# Designing a minibinder against a DUF433 protein

The target was a bacterial DUF433 domain-containing protein.

Target sequence: MATTKIRKTPGICNGAACIGRTQIPVWEVIALQSQGCSDVNLLSDYPQLTRDDLKAARTYYAQHPEEIDAAITAENSEI

Starting binder sequence: SPATPEEIDRFYEQFPEIRARIRARIPASDPELRRLGAKLIEIIRRKEARRGGPRPPSVQLLIARNLVPALVAQLRARRRAAQ

The predicted pose of the binder on its target:
Amino acid sequence: MATTKIRKTPGICNGAACIGRTQIPVWEVIALQSQGCSDVNLLSDYPQLTRDDLKAARTYYAQHPEEIDAAITAENSEI
Amino acid sequence: SPATPEEIDRFYEQFPEIRARIRARIPASDPELRRLGAKLIEIIRRKEARRGGPRPPSVQLLIARNLVPALVAQLRARRRAAQ
Repeated sequence: MATTKIRKTPGICNGAACIGRTQIPVWEVIALQSQGCSDVNLLSDYPQLTRDDLKAARTYYAQHPEEIDAAITAENSEI
Repeated sequence: SPATPEEIDRFYEQFPEIRARIRARIPASDPELRRLGAKLIEIIRRKEARRGGPRPPSVQLLIARNLVPALVAQLRARRRAAQ
């Protein structure tokens, strides 16, 4: 079973934590989940993601809640 | 590149909760609602351009939902300036 890595890459999404080699930020997945988006809906919206990727995002959030909450707040303030 | 009337209509057809959320905060007229829809579409497109591609409808809805309070505040300010 492959282990998804969460990566921070300078110049990609202002260095936000992203899932594997995708440009999909952890905060985006967490924000959708907090609005009630299911794993099935997330995988339909992001066909490049797997269930392991979603687990890794949740694990990362559990370990870095302040970072991810701040990213969601910043996105919501951007106009 | 402003959103066309057809794009605005489709936006509110696809995300009817956004119209409802705006009208819960302010009694927006149809022209005002269309203006706010155009701004929402513009902001979503700008965020998509910065990210490098289109976002799925669930993300577009998330963005729009979170912007409603700020856009309603801008509408109130515009109404006060016009008085």

All structures and binding outcomes described here were predicted by computation, not measured.

## The binder's third and fourth helices

The first trial introduced Ile43Lys in the binder's third helix and Ile63Lys in its fourth. With both in place, the target was predicted to be engaged less well than by the starting design, which remained the current lead. Each change traded a hydrophobic side chain for a charged one, but neither design could be placed reliably on the target, so contacts offered no explanation.

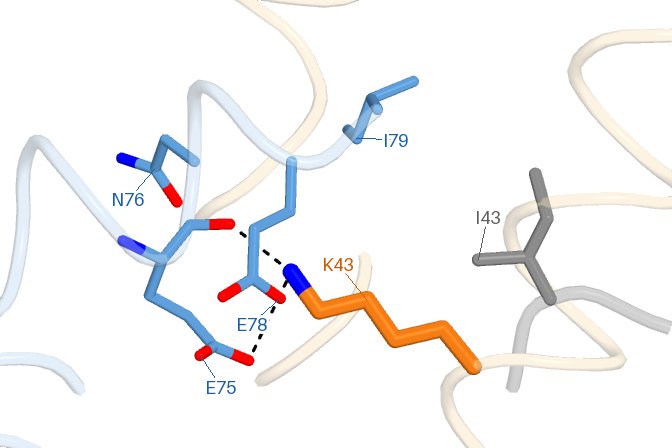
Ile43Lys near target Glu75, Asn76, Glu78 and Ile79, with the old side chain in gray, the new one in orange and target residues in blue. In every panel, a dashed line is a polar contact in that particular model; the text counts only contacts that most of the models share.

Ser58Lys and Asn66Gln, both in the fourth helix, seemed to leave predicted affinity lower. Both side chains grew longer and one gained a charge, but the binding mode stayed uncertain and the cause unknown.

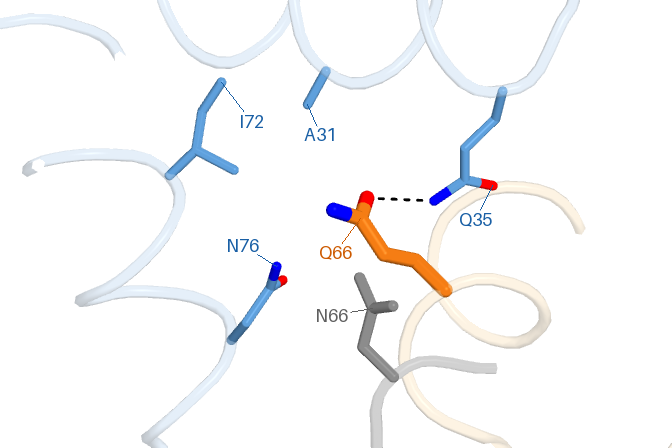
Asn66Gln with target Ala31, Gln35, Ile72 and Asn76.

For the Val59Ala variant, altered in the same helix, computed affinity rose, and it became the current lead. The binder now took up a defined position, with its Ala59 just grazing target Glu28, Leu32 and Tyr46. Such light contact hardly explained the gain; perhaps the branched valine had fitted awkwardly there, or alanine better supported the helix.

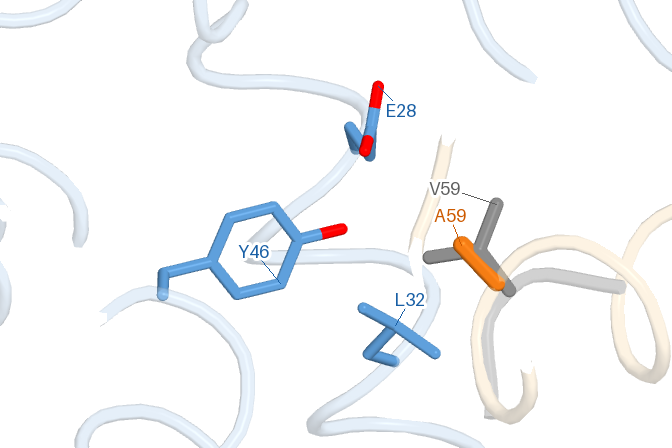
Val59Ala with target Glu28, Leu32 and Tyr46.

## Around the target's acidic residues

Ser58Trp gave a binder predicted to be far looser than the current lead. The binder's serine had formed a hydrogen bond to target Asp45, and with tryptophan the complex lost its defined arrangement. A bulky ring was probably a poor substitute for a small hydroxyl beside that carboxylate.

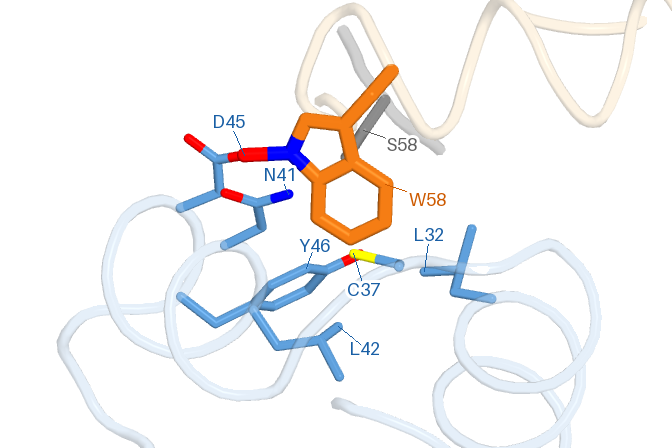
Ser58Trp with target Leu32, Leu42, Asp45 and Tyr46.

With Arg55Asn in the loop between the two helices, modelled engagement of the target was worse than for the current lead. Arginine had formed salt bridges with target Glu28 and Glu75, whereas asparagine made no lasting contact, perhaps for lack of reach. A new backbone hydrogen bond from binder Ser58 to target Asp45 apparently did not compensate.

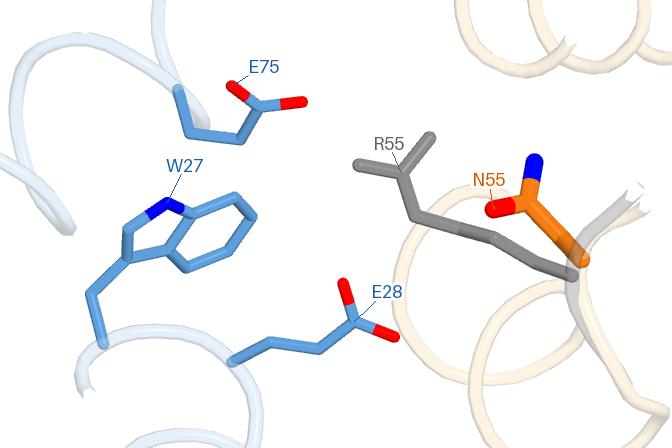
Arg55Asn with target Trp27, Glu28 and Glu75.

The third-helix pair Ile43Glu and Lys47Arg appeared to lower predicted affinity. Binder Ile43 had rested against target Ile79, while binder Lys47 had lain along target Glu75 and Glu78, pairing with their charges and hydrogen bonding to the backbone of Glu75. The variant could not be positioned reliably, and neither change could be blamed alone.

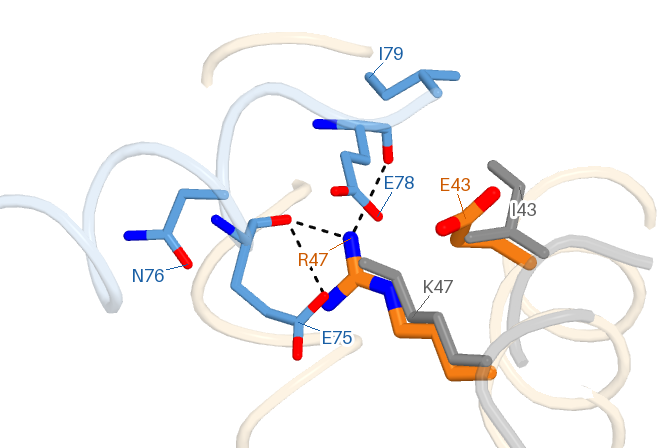
Lys47Arg and Ile43Glu with target Glu75, Asn76, Glu78 and Ile79.

For the variant combining Pro56Leu in the loop with Arg65His in the fourth helix, expected affinity fell sharply. The binder's proline had nestled against target Asp45 and Tyr46, and its arginine had hydrogen bonded to target Gln35. No clear binding mode survived. A more flexible loop, the shorter reach of histidine, or both may have been responsible.

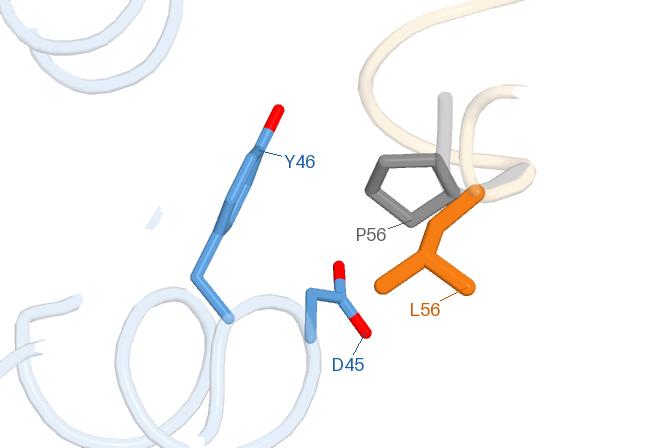
Pro56Leu with target Asp45 and Tyr46.

Lys47Asn alone produced a binder computed to be much looser than the current lead. The lysine's hold on target Glu75 and Glu78 gave way to an ill-defined complex. Asparagine is short and neutral, so this acidic patch seemed to need reach, positive charge or both.

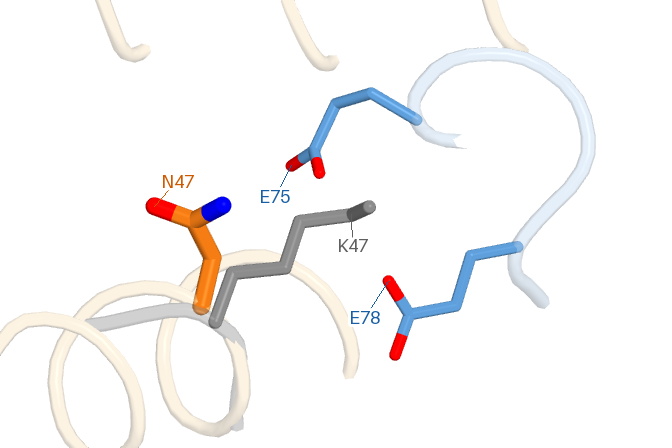
Lys47Asn, superimposed on the earlier design's pose, with target Glu75 and Glu78.

## Along the target's C-terminal end

With Arg50Lys in the third helix and Ala70Pro in the fourth, the target was predicted to be engaged better, and both changes joined Val59Ala in the current lead. Binder Lys50 kept the salt bridge that arginine had made with target Glu78. Binder Pro70 settled against target Ile79, which alanine had only brushed. That added nonpolar contact was a plausible source of the gain, although the changes were not tested apart.

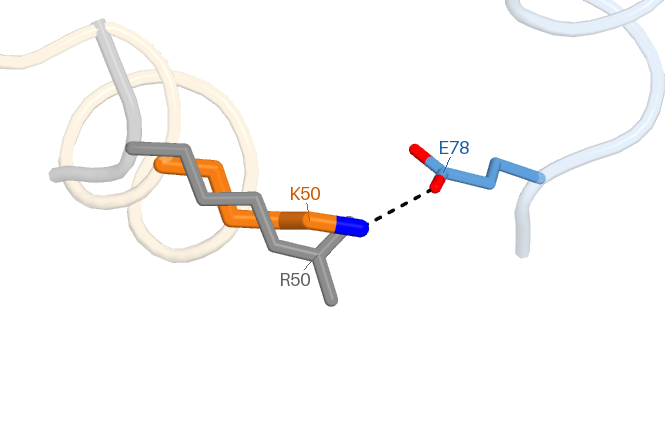
Arg50Lys with target Glu78.

Ile43Met seemed to leave modelled affinity lower. Methionine still lay against target Ile79, as isoleucine had, but binder Lys47 lost its hydrogen bond to the backbone of target Glu78. The stiffer, branched isoleucine may have held the target's tail in a better position for that bond.

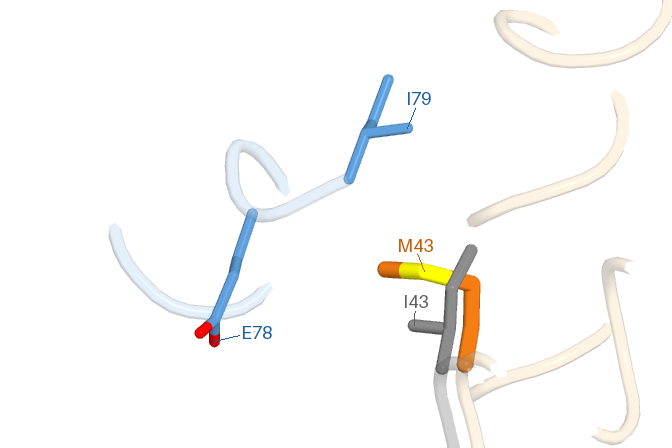
Ile43Met with target Glu78 and Ile79.

For the variant carrying Lys47Tyr and, in the fourth helix, Leu62Tyr, predicted affinity fell relative to the current lead. Binder Tyr47 hydrogen bonded to target Glu75 and touched Ile79, but lacked the lysine's salt bridges. Binder Tyr62 kept the leucine's contacts with target Ala31, Leu32 and Gln35 and added a hydrogen bond to Asn76.

The binder also shifted. Its Arg51 switched from target Glu28 to Glu75, its Ile63 replaced Pro70 against target Ile79, its Ser58 gained a backbone hydrogen bond to target Asp45, and its Asn66 lost packing against target Asn76. The new contacts apparently did not repay those given up.

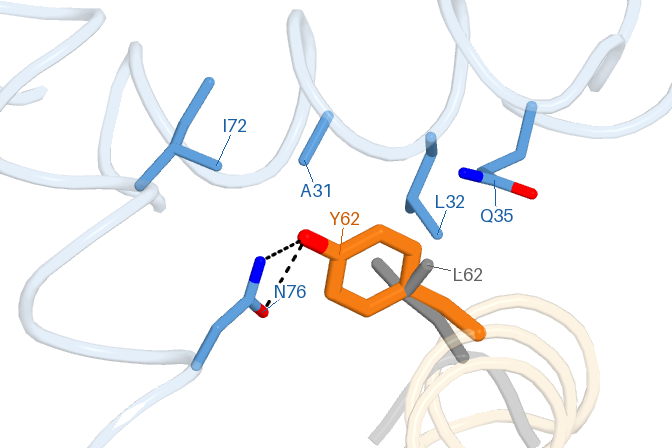
Leu62Tyr with target Ala31, Leu32, Gln35, Ile72 and Asn76.

## The target's helical face and its polar neighbours

Ala59Met yielded a binder expected to be tighter, and it became the current lead. Where alanine had scarcely reached the target, methionine lay against target Trp27, Glu28 and Leu32, although binder Asn66 lost its packing against target Asn76. Since valine had fared worse than alanine, size alone was not the explanation. A flexible, unbranched chain probably followed this surface better.

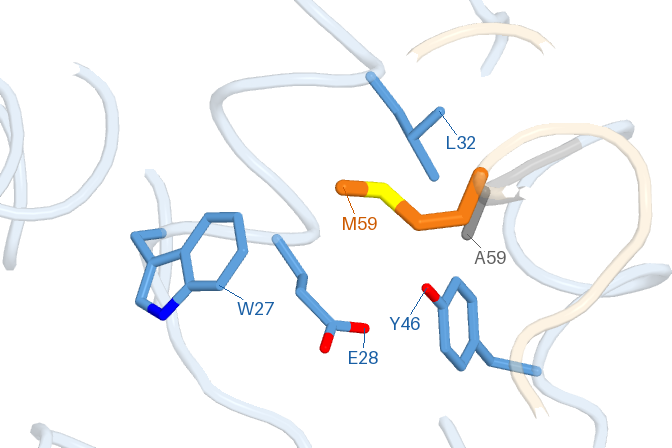
Ala59Met with target Trp27, Glu28, Leu32 and Tyr46.

With Arg65Met and Asn66Met in place, computed engagement was poorer than for the current lead. Their hydrogen bonds, to target Gln35 and Asn76 respectively, disappeared. Binder Met66 still leaned on target Asn76, but Met65 found no stable partner. The lost polar contacts were a likely cause, though this trial could not separate them.

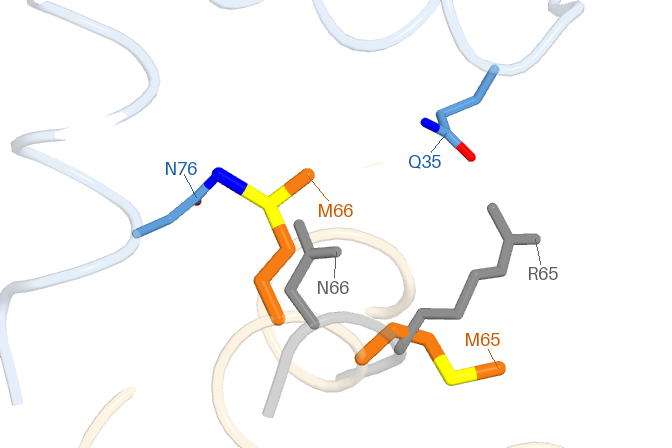
Asn66Met and Arg65Met with target Gln35 and Asn76.

Lys50Tyr appeared to leave predicted affinity far lower. The salt bridge to target Glu78 was replaced by a glancing contact with target Asn14. Both arginine and lysine had made that bridge, suggesting that positive charge was what binder position 50 needed.

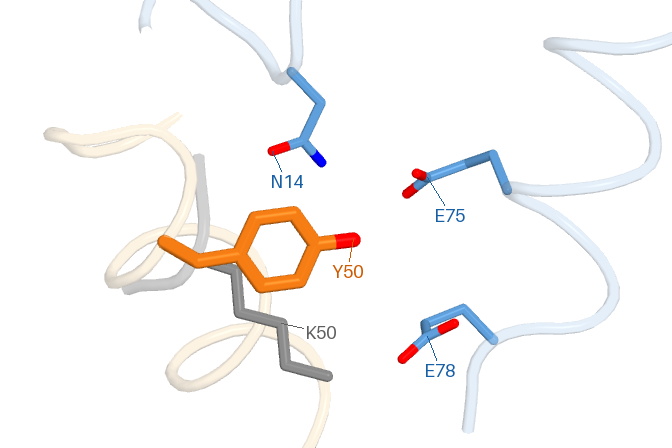
Lys50Tyr with target Asn14, Glu75 and Glu78.

For the Asn66Glu variant, modelled affinity stayed about level, and the change was not kept. Glutamate rested against target Asn76 instead of hydrogen bonding to it, while binder Arg51 gained packing against target Glu28. The hydrogen bond thus seemed replaceable, hinting that Arg65Met may have been the costlier part of the earlier methionine pair.

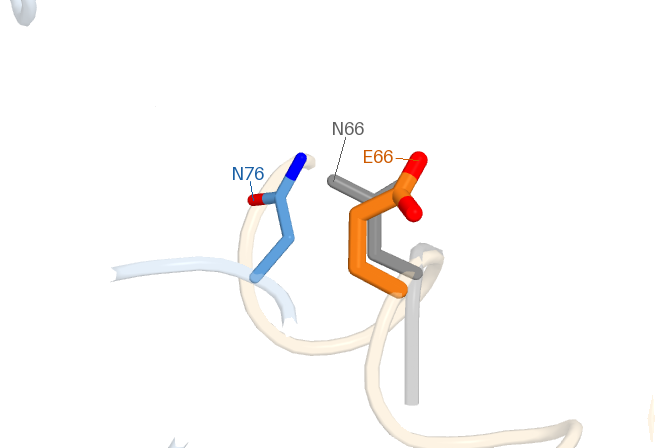
Asn66Glu with target Asn76.

## The binder's third helix and adjoining loop

Arg46Ile gave a binder predicted to be looser than the current lead. From the third helix, arginine had donated a hydrogen bond to the backbone of target Ile79. The shorter, nonpolar isoleucine made no persistent contact, which probably accounted for the decline.

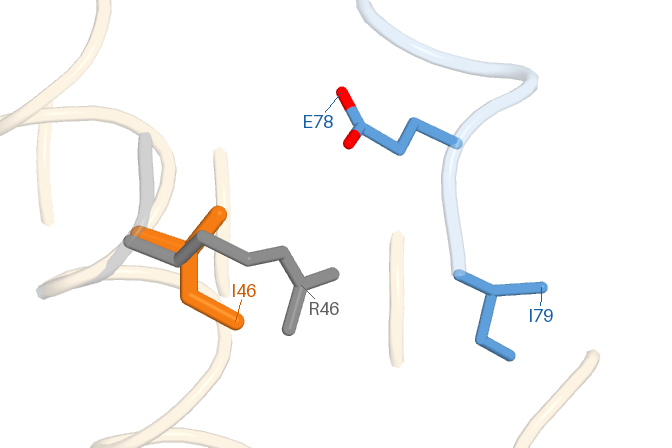
Arg46Ile with target Glu78 and Ile79.

With Lys50Tyr and Pro56Trp together, the target was expected to be engaged far less well. Lysine had paired with target Glu78 and proline had sat against target Asp45 and Tyr46, but the variant had no dependable placement. Lys50Tyr had already been very damaging alone, so the tryptophan's share remained unknown.

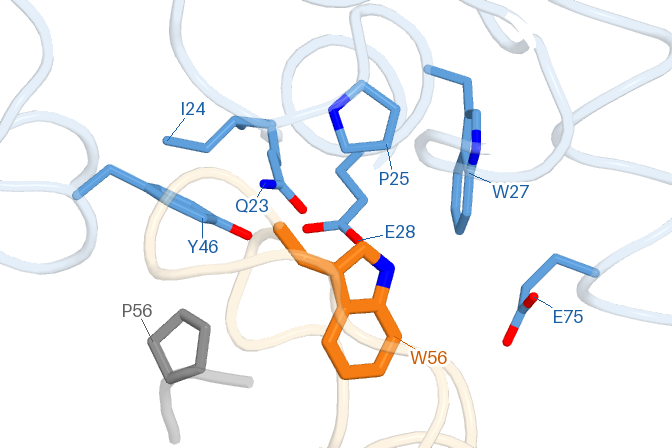
Pro56Trp, superimposed on the earlier design's pose, with target residues including Pro25, Trp27, Glu28 and Tyr46.

For the variant with Arg55Phe in the loop and Pro57Arg at the start of the fourth helix, predicted affinity rose, and both changes were kept. Phenylalanine gave up the salt bridges to target Glu28 and Glu75 and lay against Glu28 instead. Binder position 57 had no sustained target contact before or after. Given the earlier Arg55Asn result, staying in contact may have mattered more than charge at position 55, but an indirect benefit from Arg57 near this acidic target could not be excluded.

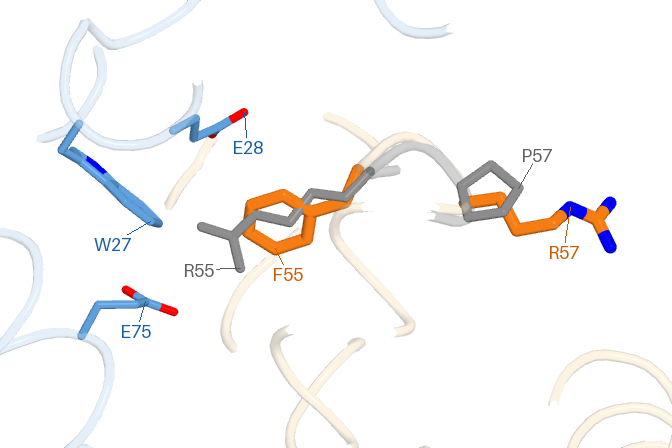
Arg55Phe and Pro57Arg with target Trp27, Glu28 and Glu75.

## The interface as a whole

That last variant was the best design overall, differing from the start by Arg50Lys, Arg55Phe, Pro57Arg, Val59Met and Ala70Pro. It was predicted to bind far better than the starting design, through a confidently modelled interface.

Final binder sequence: SPATPEEIDRFYEQFPEIRARIRARIPASDPELRRLGAKLIEIIRRKEAKRGGPFPRSMQLLIARNLVPPLVAQLRARRRAAQ

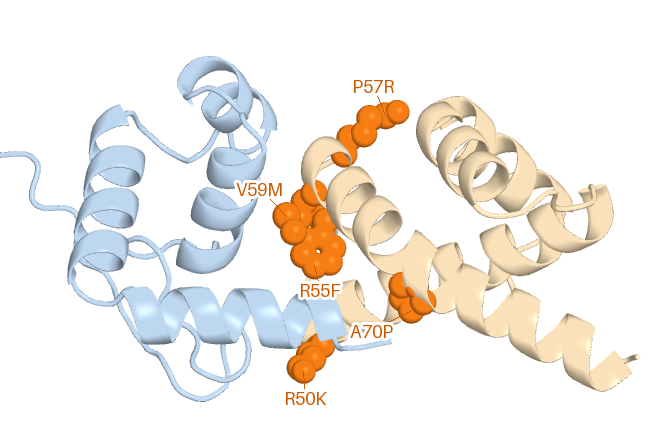
The final complex, with the target in pale blue, the binder in pale orange and side chains that differ from the start as orange spheres.

The predictions favored long, positively charged side chains along the binder's third helix: Lys47 for target Glu75 and Glu78, Lys50 for Glu78, Arg51 for Glu28 and Arg46 for the backbone of Ile79. They also favored well-fitted nonpolar side chains. Binder Ile43 and Pro70 met target Ile79, the flexible Met59 covered target Trp27, Glu28 and Leu32, and Leu62 lay against target Ala31, Leu32 and Gln35.

In and beside the binder's loop, the preferred arrangement was a side chain at position 55 large enough to reach target Glu28, Pro56 against target Asp45 and Tyr46, and the small Ser58 hydrogen bonding to Asp45. Binder position 66, facing target Asn76, accepted asparagine or glutamate.

The predictions argued most strongly against neutral replacements at binder positions 47 and 50 and against a bulky ring at 58. Replacing binder Ile43 or Arg46, or shortening residue 55, was also disfavored, as was replacing Pro56 or Arg65, although those two were only ever altered alongside another change.